A phenylalanine on a β-strand of a PqqD family protein from Eubacteriales is the landmark of this site, with other hydrophobic side chains nearby and glutamates and arginines around them. The binder is an antibody Fv, numbered sequentially along each chain. All structures and binding effects described here come from computation, and none has been measured at the bench.

The target sequence is: MHMPNCFYIDGVKSLIFRQEENCYITFDPINLEFIRLNYIGAEILYCISLNMSYDKMVDYFIEKYCIESDIVKKDIIQFLDGYSCNVLIQEKLSELNFNTILGINI

The starting antibody is: VH: EVQLQQSGAELVRPGALVKLSCKASGFTIRDAFIHWVKQRPEQGLELIGWILPQIDFTIYDPKFQDKASITADTSSNTAYLQLSSLTSEDTAVYYCARLPNSGTGYWGQGTTLTVSS VL: DIKMTQSPSSMSASLGESVTITCKASRDINNMLSWYQQKPWKSPKTLIYYTDDLEDGVPSRFSGSGSGQDYSLTISSLESDDTATYYCLQLYSLPFTFGSGTKLELK

The predicted pose of the binder on its target:
């Protein structure tokens, strides 16, 4: 899967992601702040923007990067738990079966 | 090569409206944050606002909320700054710029606006 | 609004000297700070982005440093072409805010 120059995750307020040099930049509309994402973090969010379920995303990263399942699962969870705007995509994460593996209950 | 080509100097009367243009080449403005910056004579730089043309998303500095209107036309690869109810305090050079948060910034050559009664 | 306190407002220095210009943000700006050079009657020119990344074509005698709230531009081995006004800009939080500028003149 090829990463685009721009993508969004739809919601009440759409989150916008755009490529800059060696990273992606997104805007936090609550705090009016920009967040810099590394390539892998942006790729996780891009998969979410394509409505990829957790299980499908794990399979995707195992195949693309030739990484063990346990490592892939840990990296996805760690990224999403640490992503400051995860509350803005909570409904989408629930729809894609992420809610049982994250520390966030809604 | 990345270039931002701005429209020519304007001499206008108080109370008038003016629309300044900024044509991009070497990149598509659809994928960029395009900023407008004001610089009065012997003064510093002030951000007016910016636009992300892909979704027509604009943000203005509160001082310019009722003064400025920023738009873009992705088909002509051009951003616009409209200034209304002009006064002598609007006499300045106006720059368009592509100012990435963590990447190379590019500036237009500036457009001089003179508001004279 | 994040206030950018730039100092000094002006300075004079001799050819070959090193000078440092500082910008202090009123809160953490996560290294999203750029430095610009503006010569009379010219548009600003990017020198440094993201604290310490040197723009292509800018001489290596220009360097940036800092983190959190405190950032610096250093110009080593001053040349006559360095006579200009220098600005910082925080690109972290809206509204983006410029420092007030530092006018550098050679003695």
């Amino acid at each position: 899967m090829h990463m685009p120059n721009c993508f969004y995750i739809d919601g009440v307020k759409s989150l916008i992601f755009r490529q800059e040099e060696n990273c992606y930049i997104t805007f936090d509309p609550i705090n009016l702040e920009f967040i810099r994402l590394n390539y892998i973090g942006a790729e996780i969010l891009y998969c979410i923007s394509l409505n990829m379920s957790y299980d499908k995303m794990v399979d995707y990263f195992i195949e693309k990067y030739c990484i063990e399942s346990d490592i892939v699962k840990k990296d996805i969870i760690q990224f999403l738990d640490g992503y400051s705007c995860n509350v803005l995509i909570q409904e989408k994460l629930s729809e894609l079966n992420f809610n049982t593996i994250l520390g966030i209950n809604i | 090569e990345v270039q931002l080509q701005q429209s020519g100097a304007e001499l206008v009367r108080p109370g008038a409206l003016v629309k300044l243009s900024c044509k991009a080449s070497g990149f598509t403005i659809r994928d960029a944050f395009i900023h407008w910056v004001k610089q009065r004579p012997e003064q510093g730089l002030e951000l007016i606002g910016w636009i992300l043309p892909q979704i027509d998303f604009t943000i203005y500095d509160p001082k310019f909320q009722d003064k400025a209107s920023i738009t873009a036309d992705t088909s002509s690869n051009t951003a616009y700054l409209q200034l209304s109810s002009l006064t002598s305090e609007d006499t300045a050079v106006y720059y368009c710029a592509r100012l990435p948060n963590s990447g190379t910034g590019y500036w237009g050559q500036g457009t001089t606006l003179t508001v004279s009664s | 609004d994040i206030k950018m306190t730039q100092s000094p407002s002006s300075m004079s220095a001799s050819l070959g000297e090193s000078v440092t210009i500082t910008c202090k943000a009123s809160r953490d700006i996560n290294n999203m700070l750029s430095w610009y050079q503006q010569k009379p009657w010219k548009s600003p020119k990017t020198l440094i982005y993201y604290t310490d990344d040197l723009e292509d074509g800018v001489p290596s005698r220009f360097s940036g440093s800092g983190s959190g709230q405190d950032y610096s531009l250093t110009i080593s081995s001053l040349e006559s072409d360095d006579t200009a006004t220098y600005y910082c800009l925080q690109l972290y939080s809206l509204p983006f805010t410029f420092g007030s500028g530092t006018k550098l003149e050679l003695k």

That phenylalanine, target F34, is initially surrounded by heavy-chain F33, W50 and N101 and light-chain M32, L94 and F96. Light-chain CDR3 pairs its backbone with target L32 and F34, while heavy-chain CDR3 holds target E20. Each mutant is compared with the parent sequence, meaning the best design up to that point.

Heavy-chain S102V/T104Y with light-chain S93R is predicted to impair binding severely. Heavy-chain S102 hydrogen-bonds to target E20 through both backbone and hydroxyl, and valine cannot supply the hydroxyl. Heavy-chain T104 only grazes target E21, while light-chain S93 bonds to the backbone of target L32. The mutant has no reliable pose, so its new contacts are unknown.

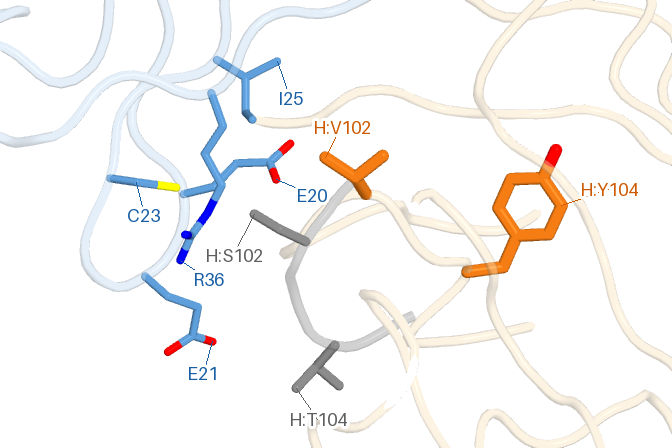
Heavy-chain S102V/T104Y overlaid on the parent pose near target E20 and E21, with old side chains gray, new ones orange and target residues blue. Here and below, any dashes link polar atoms that lie close in one sampled model; the text goes by what most predictions agree on, which may be fewer bonds.

Combining heavy-chain A32S/N101S with light-chain R27Y also greatly impairs predicted binding. Heavy-chain A32 hardly reaches the target, but N101 lies against target I25 and F34, and light-chain R27 forms a salt bridge with target E33. No convincing complex emerges; the shorter serine at 101 and the lost charge are both plausible causes.

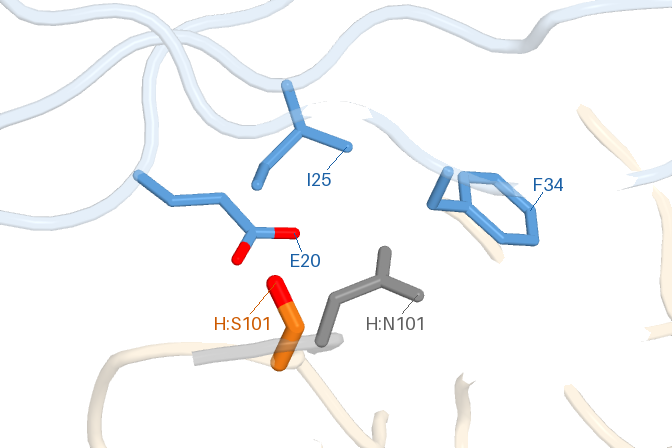
Heavy-chain N101S overlaid on the parent pose beside target E20, I25 and F34.

On its own, light-chain Y92D is predicted to impair binding. This CDR3 tyrosine rests against target E33 and hydrogen-bonds to it, while its backbone pairs with target F34. The mutant's placement is uncertain, but aspartate would remove the ring and put a negative charge beside a glutamate, probably a poor exchange.

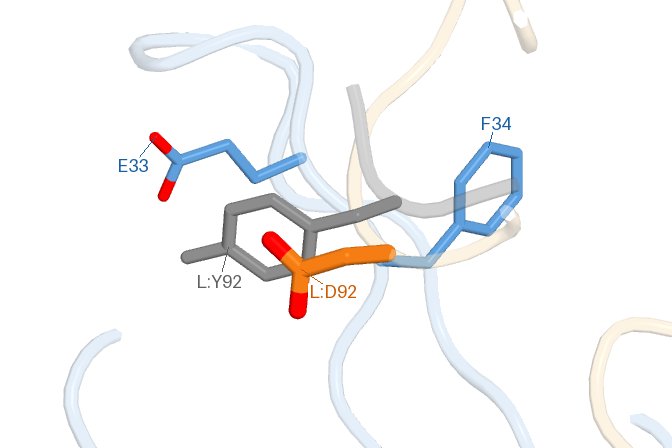
Light-chain Y92D overlaid on the parent pose next to target E33 and F34.

When heavy-chain N101V joins light-chain Y92D/S93T, predicted binding falls sharply. Besides the aspartate near target E33, this puts β-branched residues where the parent has a backbone bond to target E20 and a side-chain bond to target L32. Either could strain its loop, though there is no trustworthy pose to check.

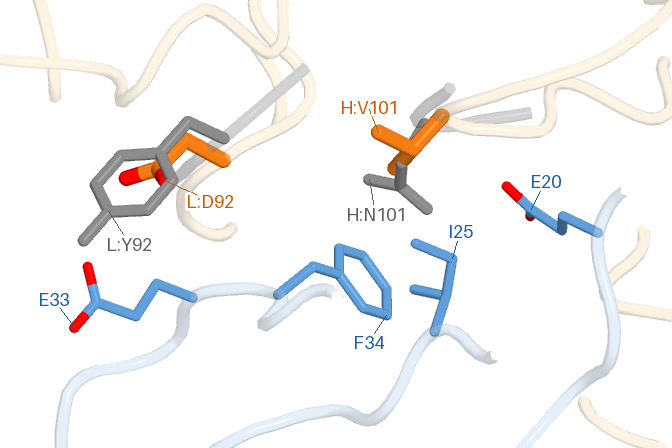
Light-chain Y92D and heavy-chain N101V with target E20, I25, E33 and F34.

Heavy-chain D31E/A32E/I55L is predicted to impair binding badly. The two CDR1 positions only brush the target around C6 and R18, whereas I55 in CDR2 sits against target Y8 and I16. Leucine branches differently and might fit less well, but these modest contacts do not explain why the complex becomes so poorly defined.

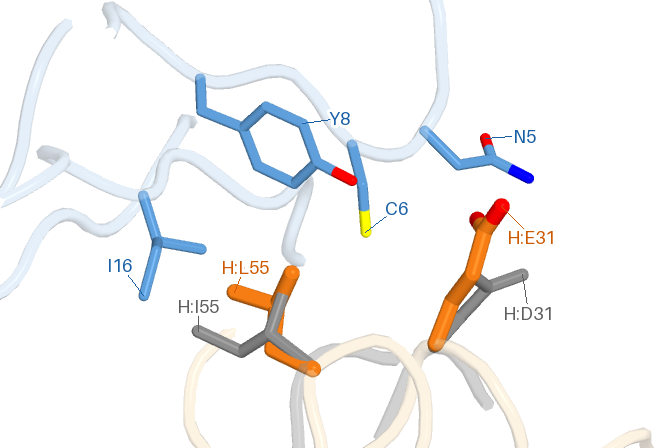
Heavy-chain I55L and D31E overlaid on the parent pose near target C6, Y8 and I16.

With heavy-chain F33Y/S102G and light-chain Y50F, the prediction is again much weaker binding. Heavy-chain F33 contacts target R18 and F34, and light-chain Y50 lies along target R36. Both remain aromatic, but glycine removes the hydroxyl serving target E20 and may loosen heavy-chain CDR3. Without a dependable pose, the effects cannot be separated.

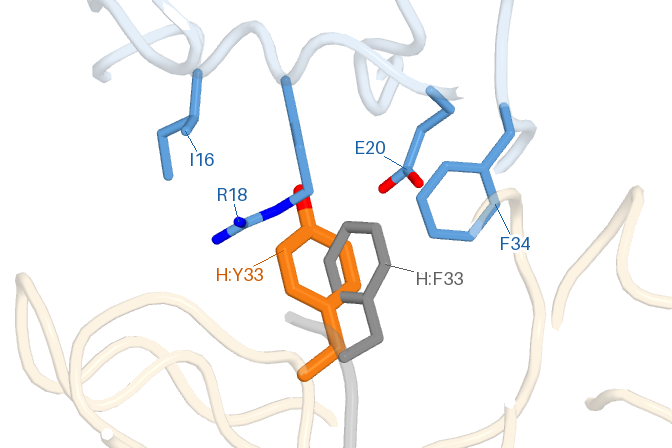
Heavy-chain F33Y among target I16, R18, E20 and F34.

Heavy-chain N101D plus light-chain L91R/S93A is expected to impair binding heavily. Aspartate would bring negative charge toward target E20, arginine replaces a leucine at the fringe of target F34, and alanine gives up the bond to target L32. The model cannot place this mutant, though charges beside the hydrophobic centre seem likely to be costly.

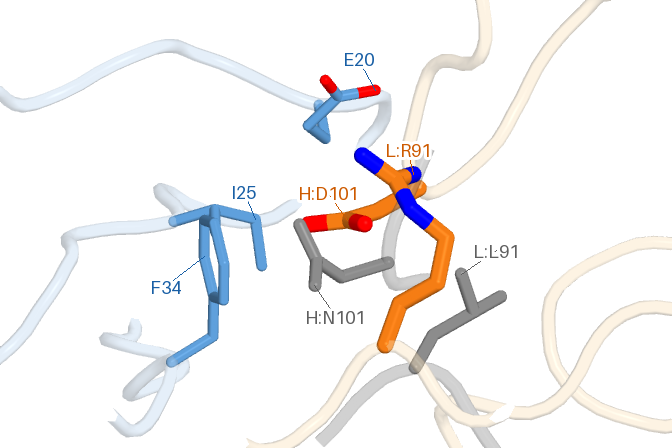
Heavy-chain N101D and light-chain L91R around target E20, I25 and F34.

The single change light-chain Y50E impairs predicted binding. The CDR2 tyrosine offers a flat surface to target R36. Glutamate might in principle form a salt bridge there, but no settled pose results, suggesting that the ring is worth more than an opposite charge.

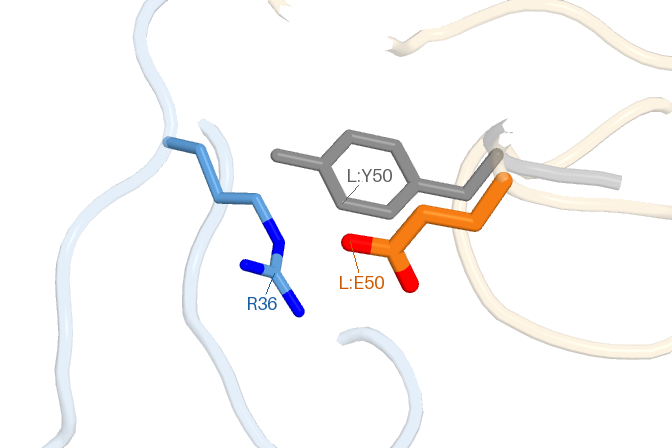
Light-chain Y50E overlaid on the parent pose beside target R36.

Light-chain M32F/Y92K/L94V is predicted to improve binding. Phenylalanine in CDR1 keeps the methionine's contacts with target F34 and R36 and also reaches target I25. Lysine loses the tyrosine's hydrogen bond to target E33 but still lies against it, with a complementary charge, and adds a bond to the backbone of target F34. Valine gives up contact with target F34 while retaining target F27. The backbone pairing survives, and all three changes enter the parent sequence, their individual shares unknown.

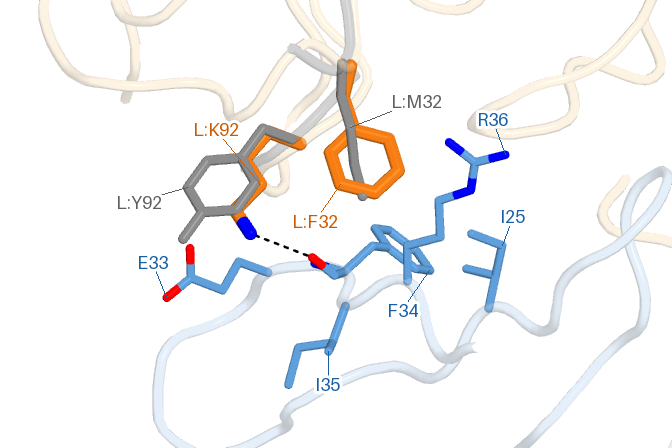
Light-chain M32F/Y92K with target I25, E33, F34 and R36.

Against this new parent, heavy-chain N101Y/S102R with light-chain R27N is predicted to impair binding drastically. Heavy-chain N101 now also hydrogen-bonds to target R18. Two bulky residues probably crowd the space around target E20, and light-chain asparagine cannot keep the salt bridge to target E33. The resulting pose is too uncertain to read.

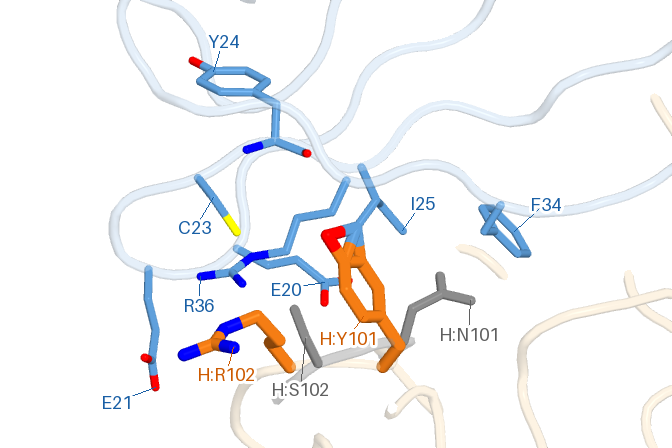
Heavy-chain N101Y/S102R near target E20, I25, F34 and R36.

A large loss of predicted binding follows heavy-chain N101Y with light-chain V94M/F96Y. All three side chains grow, at positions that touch target F27 or F34, and the asparagine's amide near target R18 disappears. Overfilling the centre is a reasonable guess, although no clear complex supports it.

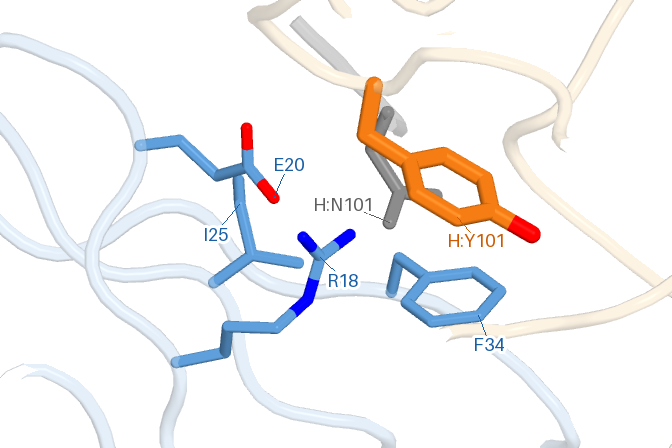
Heavy-chain N101Y beside target R18, E20, I25 and F34.

Heavy-chain A32E/G103S with light-chain S93A improves predicted binding. The glutamate just reaches target R18, where alanine had no steady contact. Heavy-chain S103 settles against target E21, which glycine only skimmed, and light-chain framework Y49 now meets E21 too. Light-chain A93 loses the serine's bond to target L32, so that bond appears dispensable. All three are carried forward, including A32E and S93A, which earlier appeared in poorer mutants with different companions.

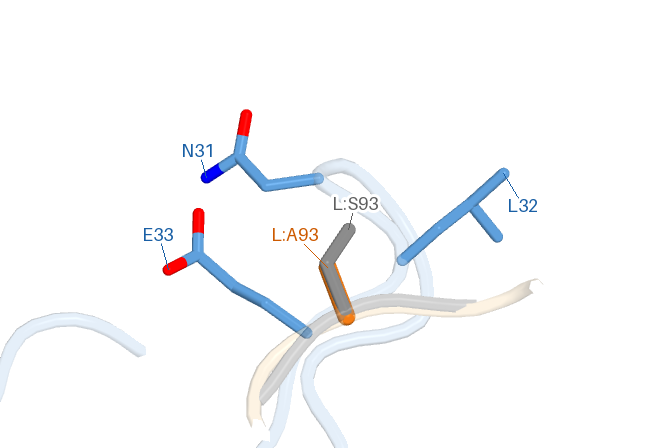
Light-chain S93A beside target N31, L32 and E33.

Heavy-chain F33G alone is predicted to improve binding. The ring lay against target R18 and F34, and glycine makes no lasting contact. Elsewhere in the heavy chain, W50 and I55 gain target F27 and Q54 gains target I16, while L52 largely releases target I16 and P100 leaves target E20. Removing the ring apparently lets CDR2 seat better on the hydrophobic surface. The glycine joins the parent sequence.

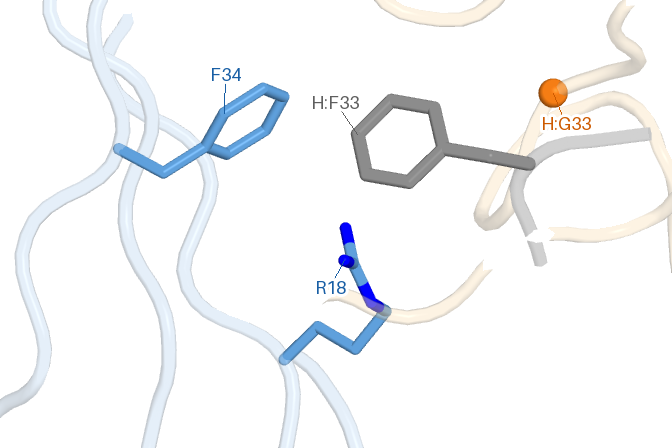
Heavy-chain F33G with target R18 and F34.

Introducing heavy-chain L52F impairs predicted binding. Phenylalanine makes proper contact with target I16, which leucine now scarcely touches, but heavy-chain D31 loses target C6. The larger ring may win its local contact by nudging the neighbouring loop away.

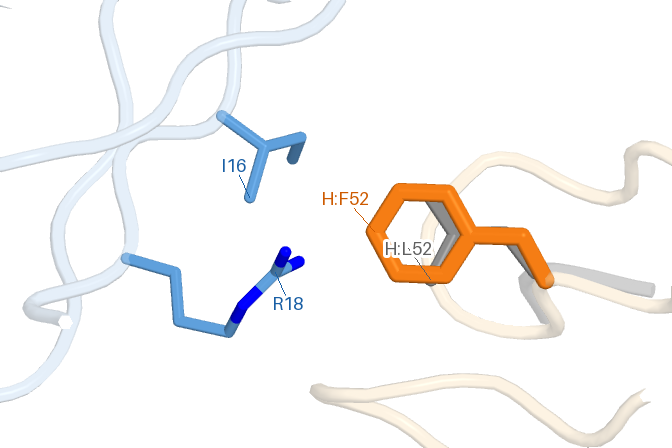
Heavy-chain L52F next to target I16 and R18.

For heavy-chain N101D/S102K/T104S, the model predicts severely impaired binding and offers no firm pose. Heavy-chain T104 has no stable target contact, so suspicion falls on its neighbours. Aspartate might suit target R18 and lysine target E20, yet charge matching seems a poor substitute for the short, neutral hydrogen-bonding pair.

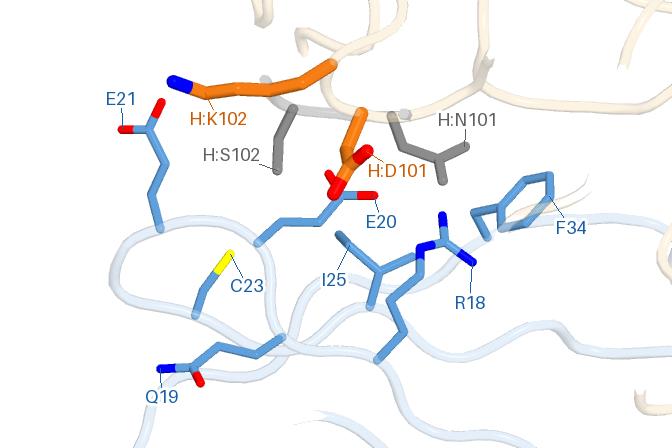
Heavy-chain N101D/S102K overlaid on the parent pose near target R18, E20 and F34.

Heavy-chain L52F/L99N/S102K is likewise predicted to impair binding greatly, leaving the complex unresolved. L52F is already unfavorable alone, lysine again displaces the hydroxyl at target E20, and heavy-chain L99, though not in steady contact with the target, may help support CDR3.

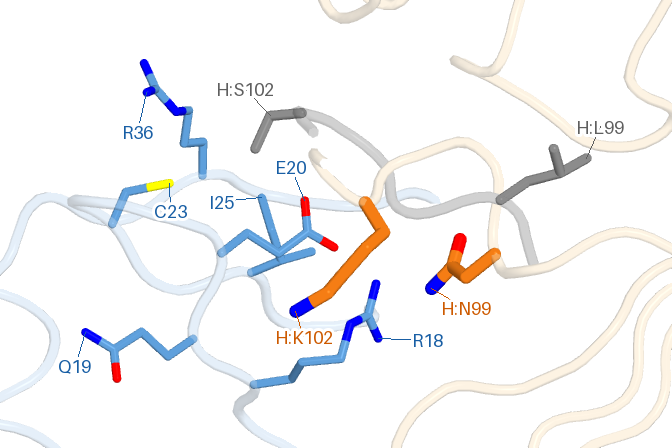
Heavy-chain S102K and L99N overlaid on the parent pose near target R18, E20 and I25.

Heavy-chain F57I/S102H with light-chain K92V brings a steep drop in predicted binding. Isoleucine keeps target F27 but loses target L32. Valine retains the backbone pairing with target F34 but loses the lysine's extra bond and its contact with target E33. Histidine leans on target E20 and I25 without the serine's hydrogen bonds, and heavy-chain N101 loses its bonds to target R18 and E20. Heavy-chain D31 also leaves target C6. Light-chain N30 gains a backbone bond to target R36, but light-chain D53 ends up near the like-charged target E21, suggesting that the whole interface has shifted.

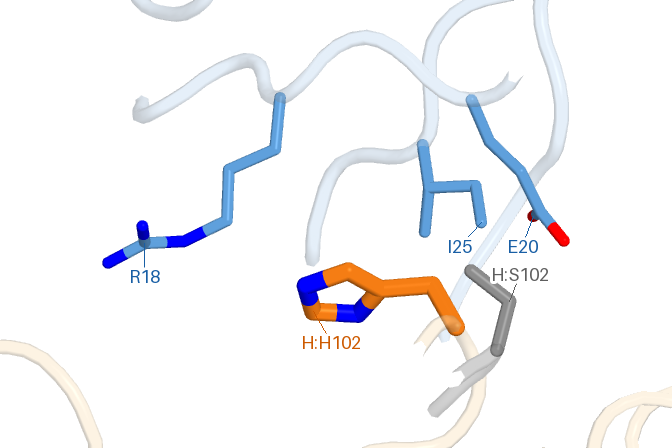
Heavy-chain S102H with target R18, E20 and I25, the old binder overlaid on the new pose.

The best design carries heavy-chain A32E/F33G/G103S and light-chain M32F/Y92K/S93A/L94V. It is predicted to bind far better than the starting antibody, with moderate confidence in the modelled interface.

Its sequence is: VH: EVQLQQSGAELVRPGALVKLSCKASGFTIRDEGIHWVKQRPEQGLELIGWILPQIDFTIYDPKFQDKASITADTSSNTAYLQLSSLTSEDTAVYYCARLPNSSTGYWGQGTTLTVSS VL: DIKMTQSPSSMSASLGESVTITCKASRDINNFLSWYQQKPWKSPKTLIYYTDDLEDGVPSRFSGSGSGQDYSLTISSLESDDTATYYCLQLKAVPFTFGSGTKLELK

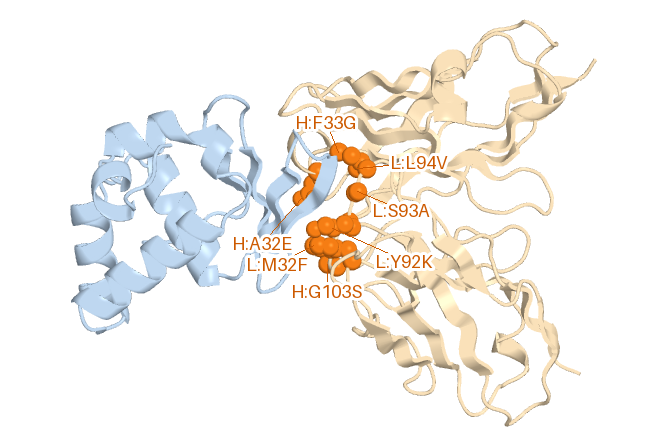
The final complex, with the target pale blue, the binder pale orange and changed side chains as orange spheres.

The predictions favor a binder that covers target F34, F27, L32 and I25 with hydrophobic side chains, here heavy-chain W50, I55 and F57 and light-chain F32, V94 and F96, while light-chain 92 and 94 pair their backbones with the target strand. More bulk is not always welcome: glycine is preferred to phenylalanine at heavy-chain 33, and leucine to phenylalanine at heavy-chain 52.

At target E20, they favor the small polar pair heavy-chain N101 and S102. Every mutant that alters either fares much worse, although each also carries other changes. Around the rim, the best model pairs target R18 with heavy-chain E32 in a salt bridge, target E33 with light-chain R27 and K92, and target E21 and R36 with light-chain Y49 and Y50. The substitutions to avoid are an acid facing target E33, an acid in place of the ring at target R36, and probably large or charged residues at the tip of heavy-chain CDR3.